Sequence changes in a nanobody designed against a Henriciella nuclear transport factor 2 family protein

Target, a nuclear transport factor 2 family protein from Henriciella (possibly a single domain): MSRETLKAVGETLVAANNDGSYKKLIDTIYDADCVSVESAPPPGGSAEAHGVEAIKGKWAWWEDNHDVHDTAAAGPYLHGEDRFGVVFSIDVTNKASGERVKMQEIALYTVKNGKIVREEFFY

Starting nanobody (both chains are numbered sequentially): EVQLVESGGGLVQAGGSLRLSCVASGIINDDDLMAWYRQPPGNERDWVATIFDDVALYADSVKGRFTVSRDNAKNTLYLQMNSLEPEDTATYYCWDRKNLIWGQGTLVTVSS

Co-folded model of the target and the binder:
């Protein structure tokens, strides 16, 4: 996989996140068996979600539980031959608690055959 | 096997317009992700625009001036470039994610 191809995958992900169209990426650039890893597991759950259906479930849960004021993605930052990092800036309010959270997190994406096969979040 | 061929580049005055075409030698599906990139002289390739499904995404530097579109019946991706500026001078490349292929590029030169 060329550096240009790795960069193109990363730029697609960043652009779609900044535009708010990231949910359509799952049918386009995610591998069906993609593994998503959170820094902390949700209550009663696992830090790992296996496959695109589990990832969709995480996105649906997040949207149901948060009011989004602002988000931004910075990158991609290429790493090795098959990975790129992204810095996410998040400004949300948890609907249940009313707590407003402003934070940044780092995501590391692994690419195989032009598809994202792993995403890891650090926060 | 599948190839991408860009055309429509050339010399244009600042403020002018060009329409680039990228013809694929194979079938393009609506759910294929395709993109335009550009490489200014002596620099890396920069993202310009991406199209997938009914979504078009643009780099901030070209928003409002460039429009990406495609015609699947002609297996062709387009880039309409308006209000061109000297900083838009670059070799423009077409990319197809499904086949992991790049075109060979078409040169756009914007003179002041």
């Amino acid at each position: 996989m060329s550096r240009e191809t790795l960069k193109a995958v990363g730029e697609t992900l960043v652009a779609a996140n900044n535009d708010g169209s990231y949910k359509k990426l799952i049918d386009t650039i995610y591998d069906a068996d993609c593994v998503s890893v959170e820094s902390a597991p949700p209550p009663g759950g696992s830090a790992e979600a296996h496959g695109v259906e589990a990832i969709k479930g995480k996105w649906a849960w997040w949207e149901d539980n948060h009011d989004v004021h602002d988000t931004a993605a910075a990158g991609p930052y290429l790493h090795g031959e098959d990975r790129f990092g992204v810095v996410f800036s998040i400004d949300v309010t948890n609907k249940a608690s009313g707590e407003r959270v402003k934070m940044q997190e780092i995501a590391l994406y692994t690419v195989k055959n032009g598809k994202i096969v792993r995403e890891e979040f650090f926060y | 096997e599948v190839q991408l061929v860009e055309s429509g580049g050339g010399l244009v005055q600042a403020g002018g317009s060009l329409r680039l075409s990228c013809v694929a030698s194979g079938i393009i599906n609506d759910d294929d992700l395709m993109a335009w990139y550009r490489q200014p002289p002596g620099n890396e390739r920069d993202w310009v625009a991406t199209i997938f499904d009914d979504v078009a995404l643009y780099a901030d530097s070209v928003k409002g001036r460039f429009t990406v579109s495609r015609d699947n019946a002609k297996n062709t991706l387009y880039l309409q470039m308006n209000s061109l500026e000297p900083e838009d001078t670059a070799t423009y490349y077409c990319w197809d994610r499904k086949n992991l292929i790049w075109g060979q590029g078409t040169l756009v030169t914007v003179s002041s």

All structures and binding changes described here are computed predictions, not laboratory measurements.

Mutant 1. A56→E/R97→Y. In the binder, A56 (CDR2) has no stable contact, while R97 (CDR3) lies against target I29 and hydrogen-bonds to the backbone of T28 and G114. The variant shows essentially unchanged predicted binding and is not kept. Y97 retains the G114 bond and meets target V9 instead of T28 and I29, E56 adds no contact, and binder L100 loses target N113. Gains and losses may cancel.

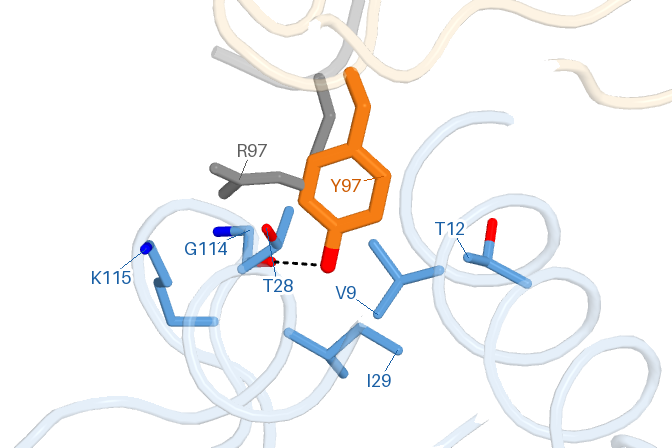
R97→Y near target V9, T28, I29 and G114, with the old side chain gray, the new one orange and target residues blue. In every panel, a dashed line is a polar contact in that particular model; some don't hold up in repeat predictions, and the text doesn't count them.

Mutant 2. D30→G/R97→M. Binder D30 (CDR1) has no lasting contact, and R97 again faces target T28, I29 and G114. Together these changes improve predicted binding, and the mutant becomes the current lead. M97 gives up the hydrogen bonds and packs against T28 and I29, which plausibly suits an uncharged side chain. G30 makes no contact but could contribute through loop flexibility.

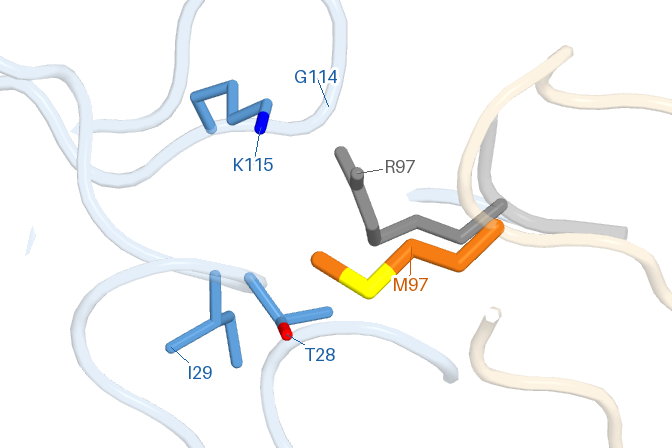
R97→M beside target T28, I29 and G114.

Mutant 3. N29→D/D32→Y/M97→H. Binder N29 and D32 (CDR1) do not steadily engage the target, whereas M97 rests on target T28 and I29. The prediction is a gain in affinity, and all three changes are carried forward. H97 keeps that packing and restores a hydrogen bond to the G114 backbone, as a ring bearing a donor can. D29 and Y32 form no stable contacts, though indirect effects remain possible.

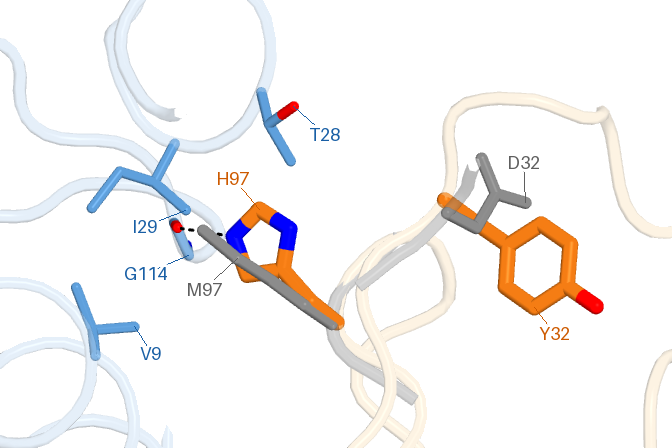
M97→H and D32→Y with target V9, T28, I29 and G114.

Mutant 4. L33→T/F52→W/D53→N. Binder L33 (CDR1) contacts target T12 and T28, F52 (CDR2) contacts K24 and L25, and neighboring D53 grazes K24. With these changes, binding would probably be severely compromised, so the lead stands. No reliable pose emerges. Threonine may be too short to replace leucine, or tryptophan may crowd the helix.

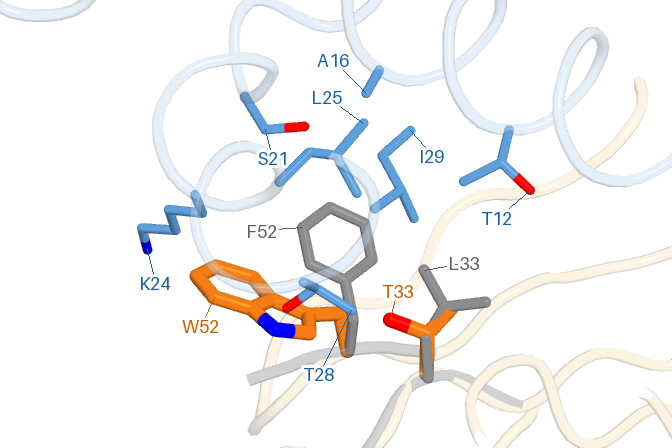
F52→W and L33→T on the earlier pose, near target T12, K24, L25 and T28.

Mutant 5. F52→T/A56→T. Binder F52 covers target K24 and L25, and A56 has no regular partner. The predicted effect on binding is favorable, making this the current lead. T52 touches only L25, and T56 has no stable contact. Binder D54 exchanges its salt bridge with target K24 for packing, and binder V55 loses target S21. CDR2 may settle more comfortably, but the contacts do not explain the gain.

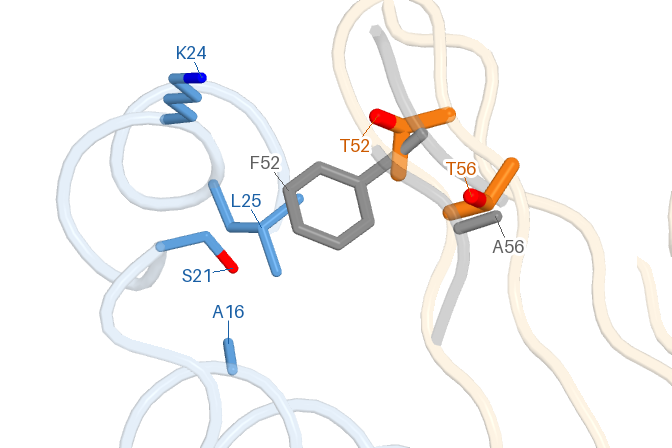
F52→T and A56→T near target S21, K24 and L25.

Mutant 6. T52→L/L57→R. Binder T52 touches target L25, and L57 (CDR2) lies across A15, A16 and D19. In this variant the modelled interaction is greatly weakened, and neither change is kept. R57 retains those partners and adds a salt bridge to D19, L52 moves to K24 and T28, and binder D54 loses K24. The salt bridge may not compensate for placing a charge beside two alanines or for disturbing CDR2.

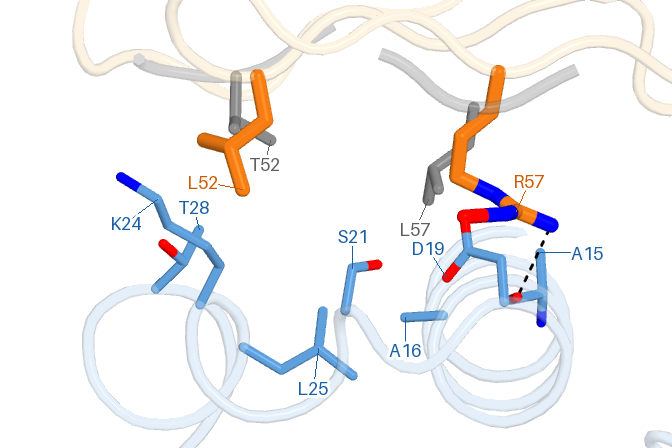
L57→R and T52→L with target A15, A16, D19, K24, L25 and T28.

Mutant 7. L57→F/L100→F. Binder L57 sits on target A15, A16 and D19, and L100 (CDR3) on the loop residues N113 and G114. The variant shows sharply reduced predicted binding and is discarded. Its placement is uncertain. Both sites remain hydrophobic, suggesting that shape matters at one or both.

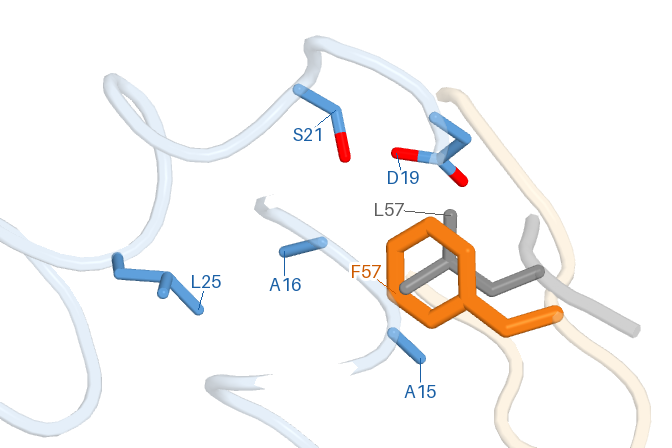
L57→F beside target A15, A16 and D19.

Mutant 8. D31→A/T52→Y/L100→F. Binder D31 (CDR1) brushes target T28 and K115, T52 meets L25, and L100 meets N113 and G114. Introduced together, these changes strongly impair predicted binding and are dropped. No dependable complex is modelled. L100→F recurs from mutant 7, but the loss of charge near K115 or the larger residue at 52 could also matter.

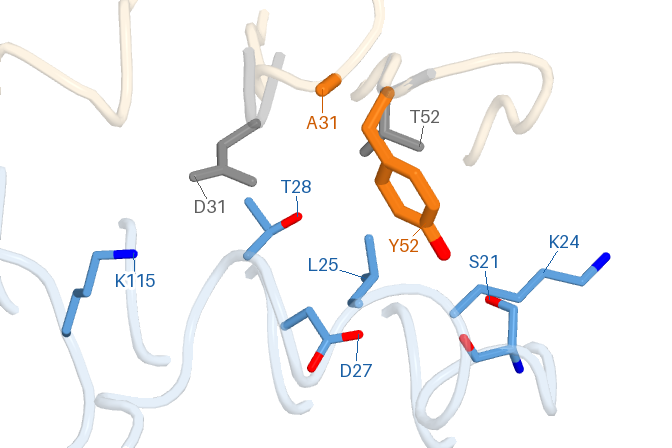
T52→Y and D31→A on the earlier pose, near target K24, L25, T28 and K115.

Mutant 9. L57→M/H97→L. Binder L57 contacts target A15, A16 and D19, while H97 packs against T28 and I29 and bonds to G114. A large loss in affinity is predicted, leaving the lead in place. The nanobody docks differently, with M57 on target V87 and L97 against Y77 and H79, forming a backbone hydrogen bond with H79. Altering two anchors may make the original site less attractive.

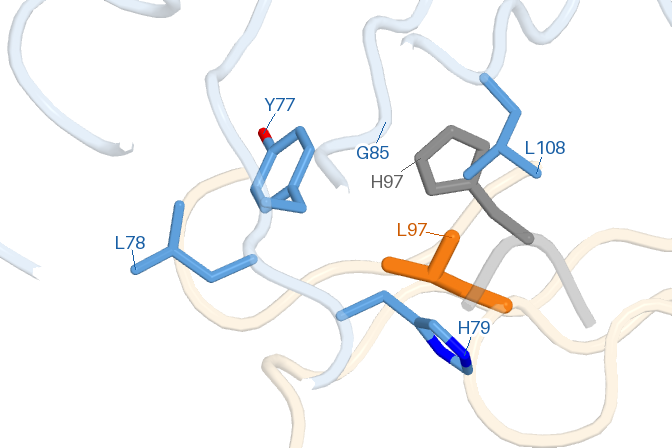
H97→L near target Y77 and H79, with the old binder laid onto the new pose.

Mutant 10. D31→N/H97→Q. Binder D31 lies at the margin by target T28 and K115, and H97 bridges T28, I29 and G114. Binding would probably suffer heavily, and the mutant is set aside. The pose is unresolved. Glutamine can donate a hydrogen bond but may pack less well than histidine, while N31 removes a charge that could complement K115.

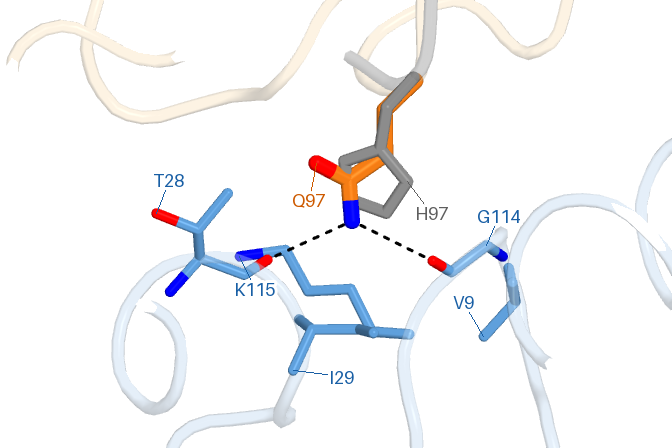
H97→Q beside target T28, I29 and G114.

Mutant 11. D54→L/L57→P/L100→I. Binder D54 (CDR2) leans on target K24, L57 on A15, A16 and D19, and L100 on N113 and G114. The predicted effect is highly detrimental, and the lead is retained. No convincing pose is found. Proline may distort CDR2, and L54 removes an acid next to a lysine.

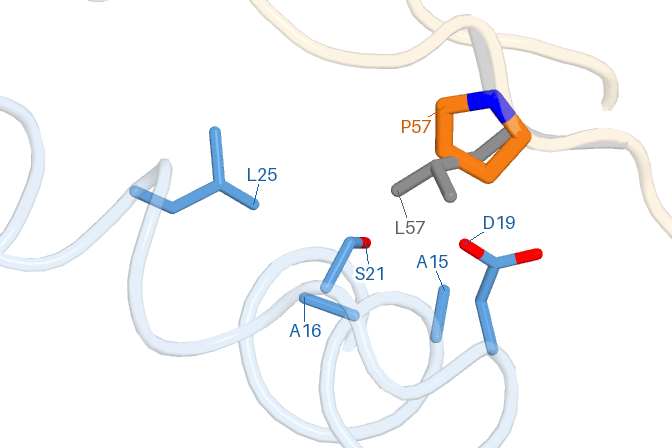
L57→P on the earlier pose, near target A15, A16 and D19.

Mutant 12. D31→L/L57→I. Binder D31 makes glancing contact with target T28 and K115, and L57 covers A15, A16 and D19. The modelled interaction is much weaker, so both changes are dropped. The binder has no well-defined position. Isoleucine branches closer to the backbone and may fit poorly, although replacing D31 could equally be responsible.

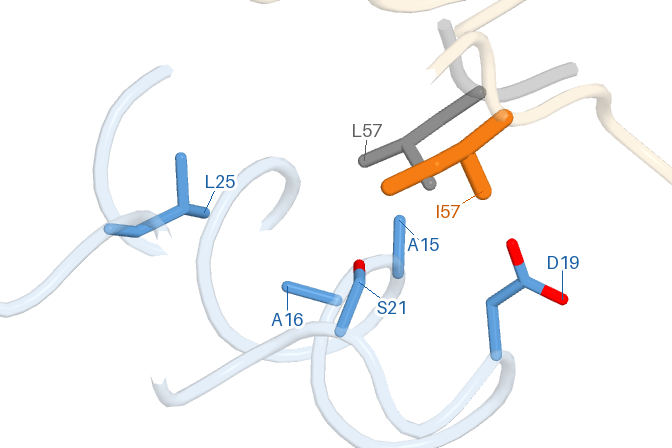
L57→I beside target A15, A16 and D19.

Mutant 13. H97→Y/L100→I. Both binder residues contact target G114, with H97 also reaching T28 and I29, and L100 reaching N113. The variant shows greatly reduced predicted binding, lacks a trustworthy pose and is not kept. Y97 is tolerated in mutant 1, which points tentatively to I100 or the combination, though the background differs.

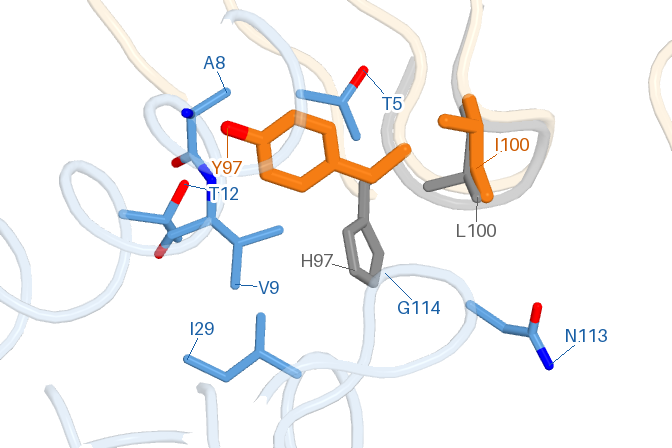
H97→Y and L100→I on the earlier pose, near target V9, I29, N113 and G114.

Mutant 14. D54→Y/L57→K/L100→Q. Binder D54 contacts target K24, while the leucines cover A15, A16 and D19, and N113 and G114, respectively. These changes severely impair predicted binding and are not adopted. Docking is indeterminate. Two nonpolar contacts become charged or polar, probably making them costlier to bury.

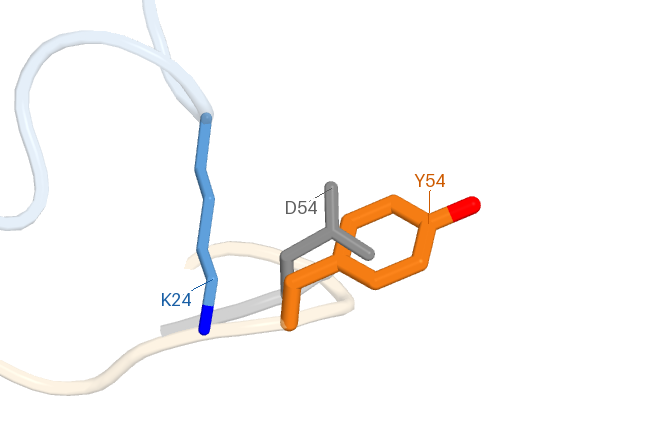
D54→Y on the earlier pose, beside target K24.

Mutant 15. L33→R/V55→R. In the current lead, L33 touches target T28, and V55 (CDR2) touches K24 and L25. The prediction is a steep loss in affinity, and the lead stands. No reliable arrangement appears. Two long cationic side chains may crowd this helix and be repelled by K24.

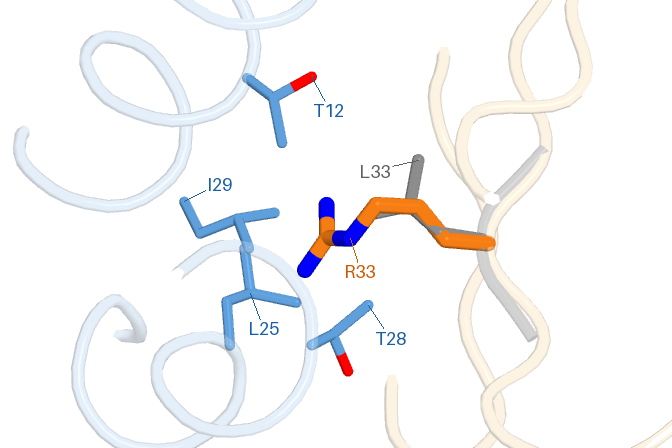
L33→R on the earlier pose, near target T12, L25, T28 and I29.

Mutant 16. L33→Q/W95→Y/L100→S. Binder L33 meets target T28, W95 (CDR3) covers A8 and V9 on the first helix, and L100 meets N113 and G114. Binding would probably be badly compromised, and the mutant is discarded. Its pose cannot be assigned. Each change reduces nonpolar surface, likely eroding the packing.

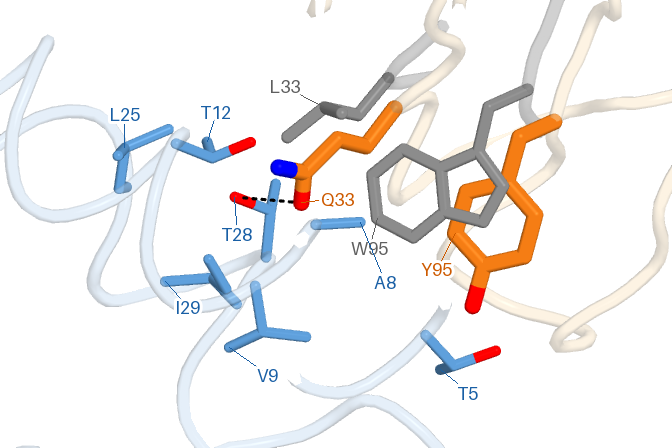
L33→Q and W95→Y with target A8, V9, T12 and T28.

Mutant 17. D31→K/D54→A/L57→I. Binder D31 skims target T28 and K115, D54 adjoins K24, and L57 rests on A15, A16 and D19. The predicted effect is very unfavorable, and nothing is carried forward. The complex is poorly defined. Both acids near target lysines are lost and one charge is reversed, which may compound any misfit of I57.

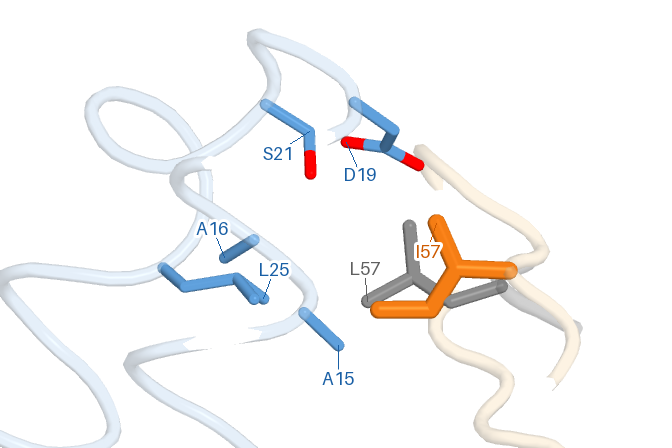
L57→I near target A15, A16 and D19.

Mutant 18. T52→F/T56→L/H97→R. Binder T52 contacts target L25, T56 has no steady partner, and H97 engages T28, I29 and G114. The modelled interaction is greatly weakened, and the lead is unchanged. No credible pose results. F52 and R97 both dock in the starting design, so L56 or the altered context may be responsible, but the contacts offer no explanation.

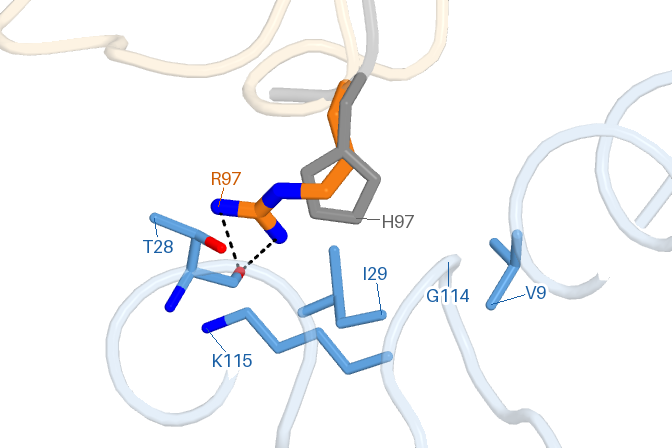
H97→R beside target T28, I29 and G114.

The best design is mutant 5, which carries N29→D/D30→G/D32→Y/F52→T/A56→T/R97→H. It has a confidently modelled interface and is predicted to bind far better than the starting nanobody.

Final sequence: EVQLVESGGGLVQAGGSLRLSCVASGIIDGDYLMAWYRQPPGNERDWVATITDDVTLYADSVKGRFTVSRDNAKNTLYLQMNSLEPEDTATYYCWDHKNLIWGQGTLVTVSS

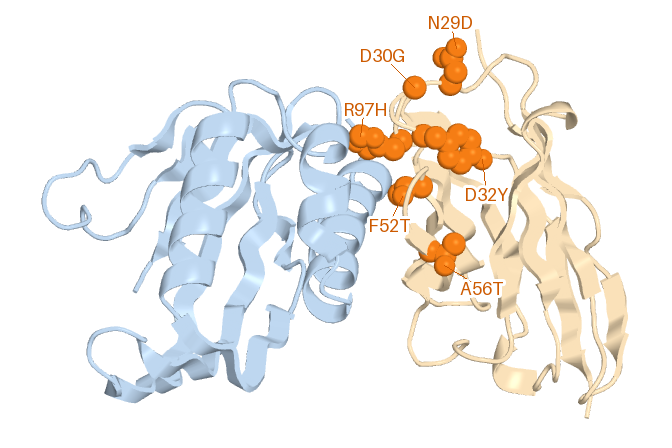
The final complex, with the target pale blue, the binder pale orange and side chains that differ from the start as orange spheres.

The predictions favor a binder that covers two target helices and the N113–G114 loop with mostly nonpolar side chains. On the first helix, binder Y37, W47, W95 and W102 provide aromatic packing across target E4, A8, V9 and A15. Polar links accompany it, from binder Y37 to target E11, W102 to T5, and both E44 and the R45 backbone to K7. Of these binder residues, only W95 is varied.

Elsewhere, the favored binder has leucine at 33, 57 and 100, facing target T28, A15/A16/D19 and N113/G114, respectively. Threonine at 52 and valine at 55 suit target L25. Position 97 appears best served by histidine, which packs against target T28 and I29 while bonding to the G114 backbone.

The predictions argue against replacing the three leucines, even conservatively, removing binder D31 or D54 near the target lysines, or adding positive charge to CDR2. Every mutant combines several changes, so these preferences for individual positions remain inferences.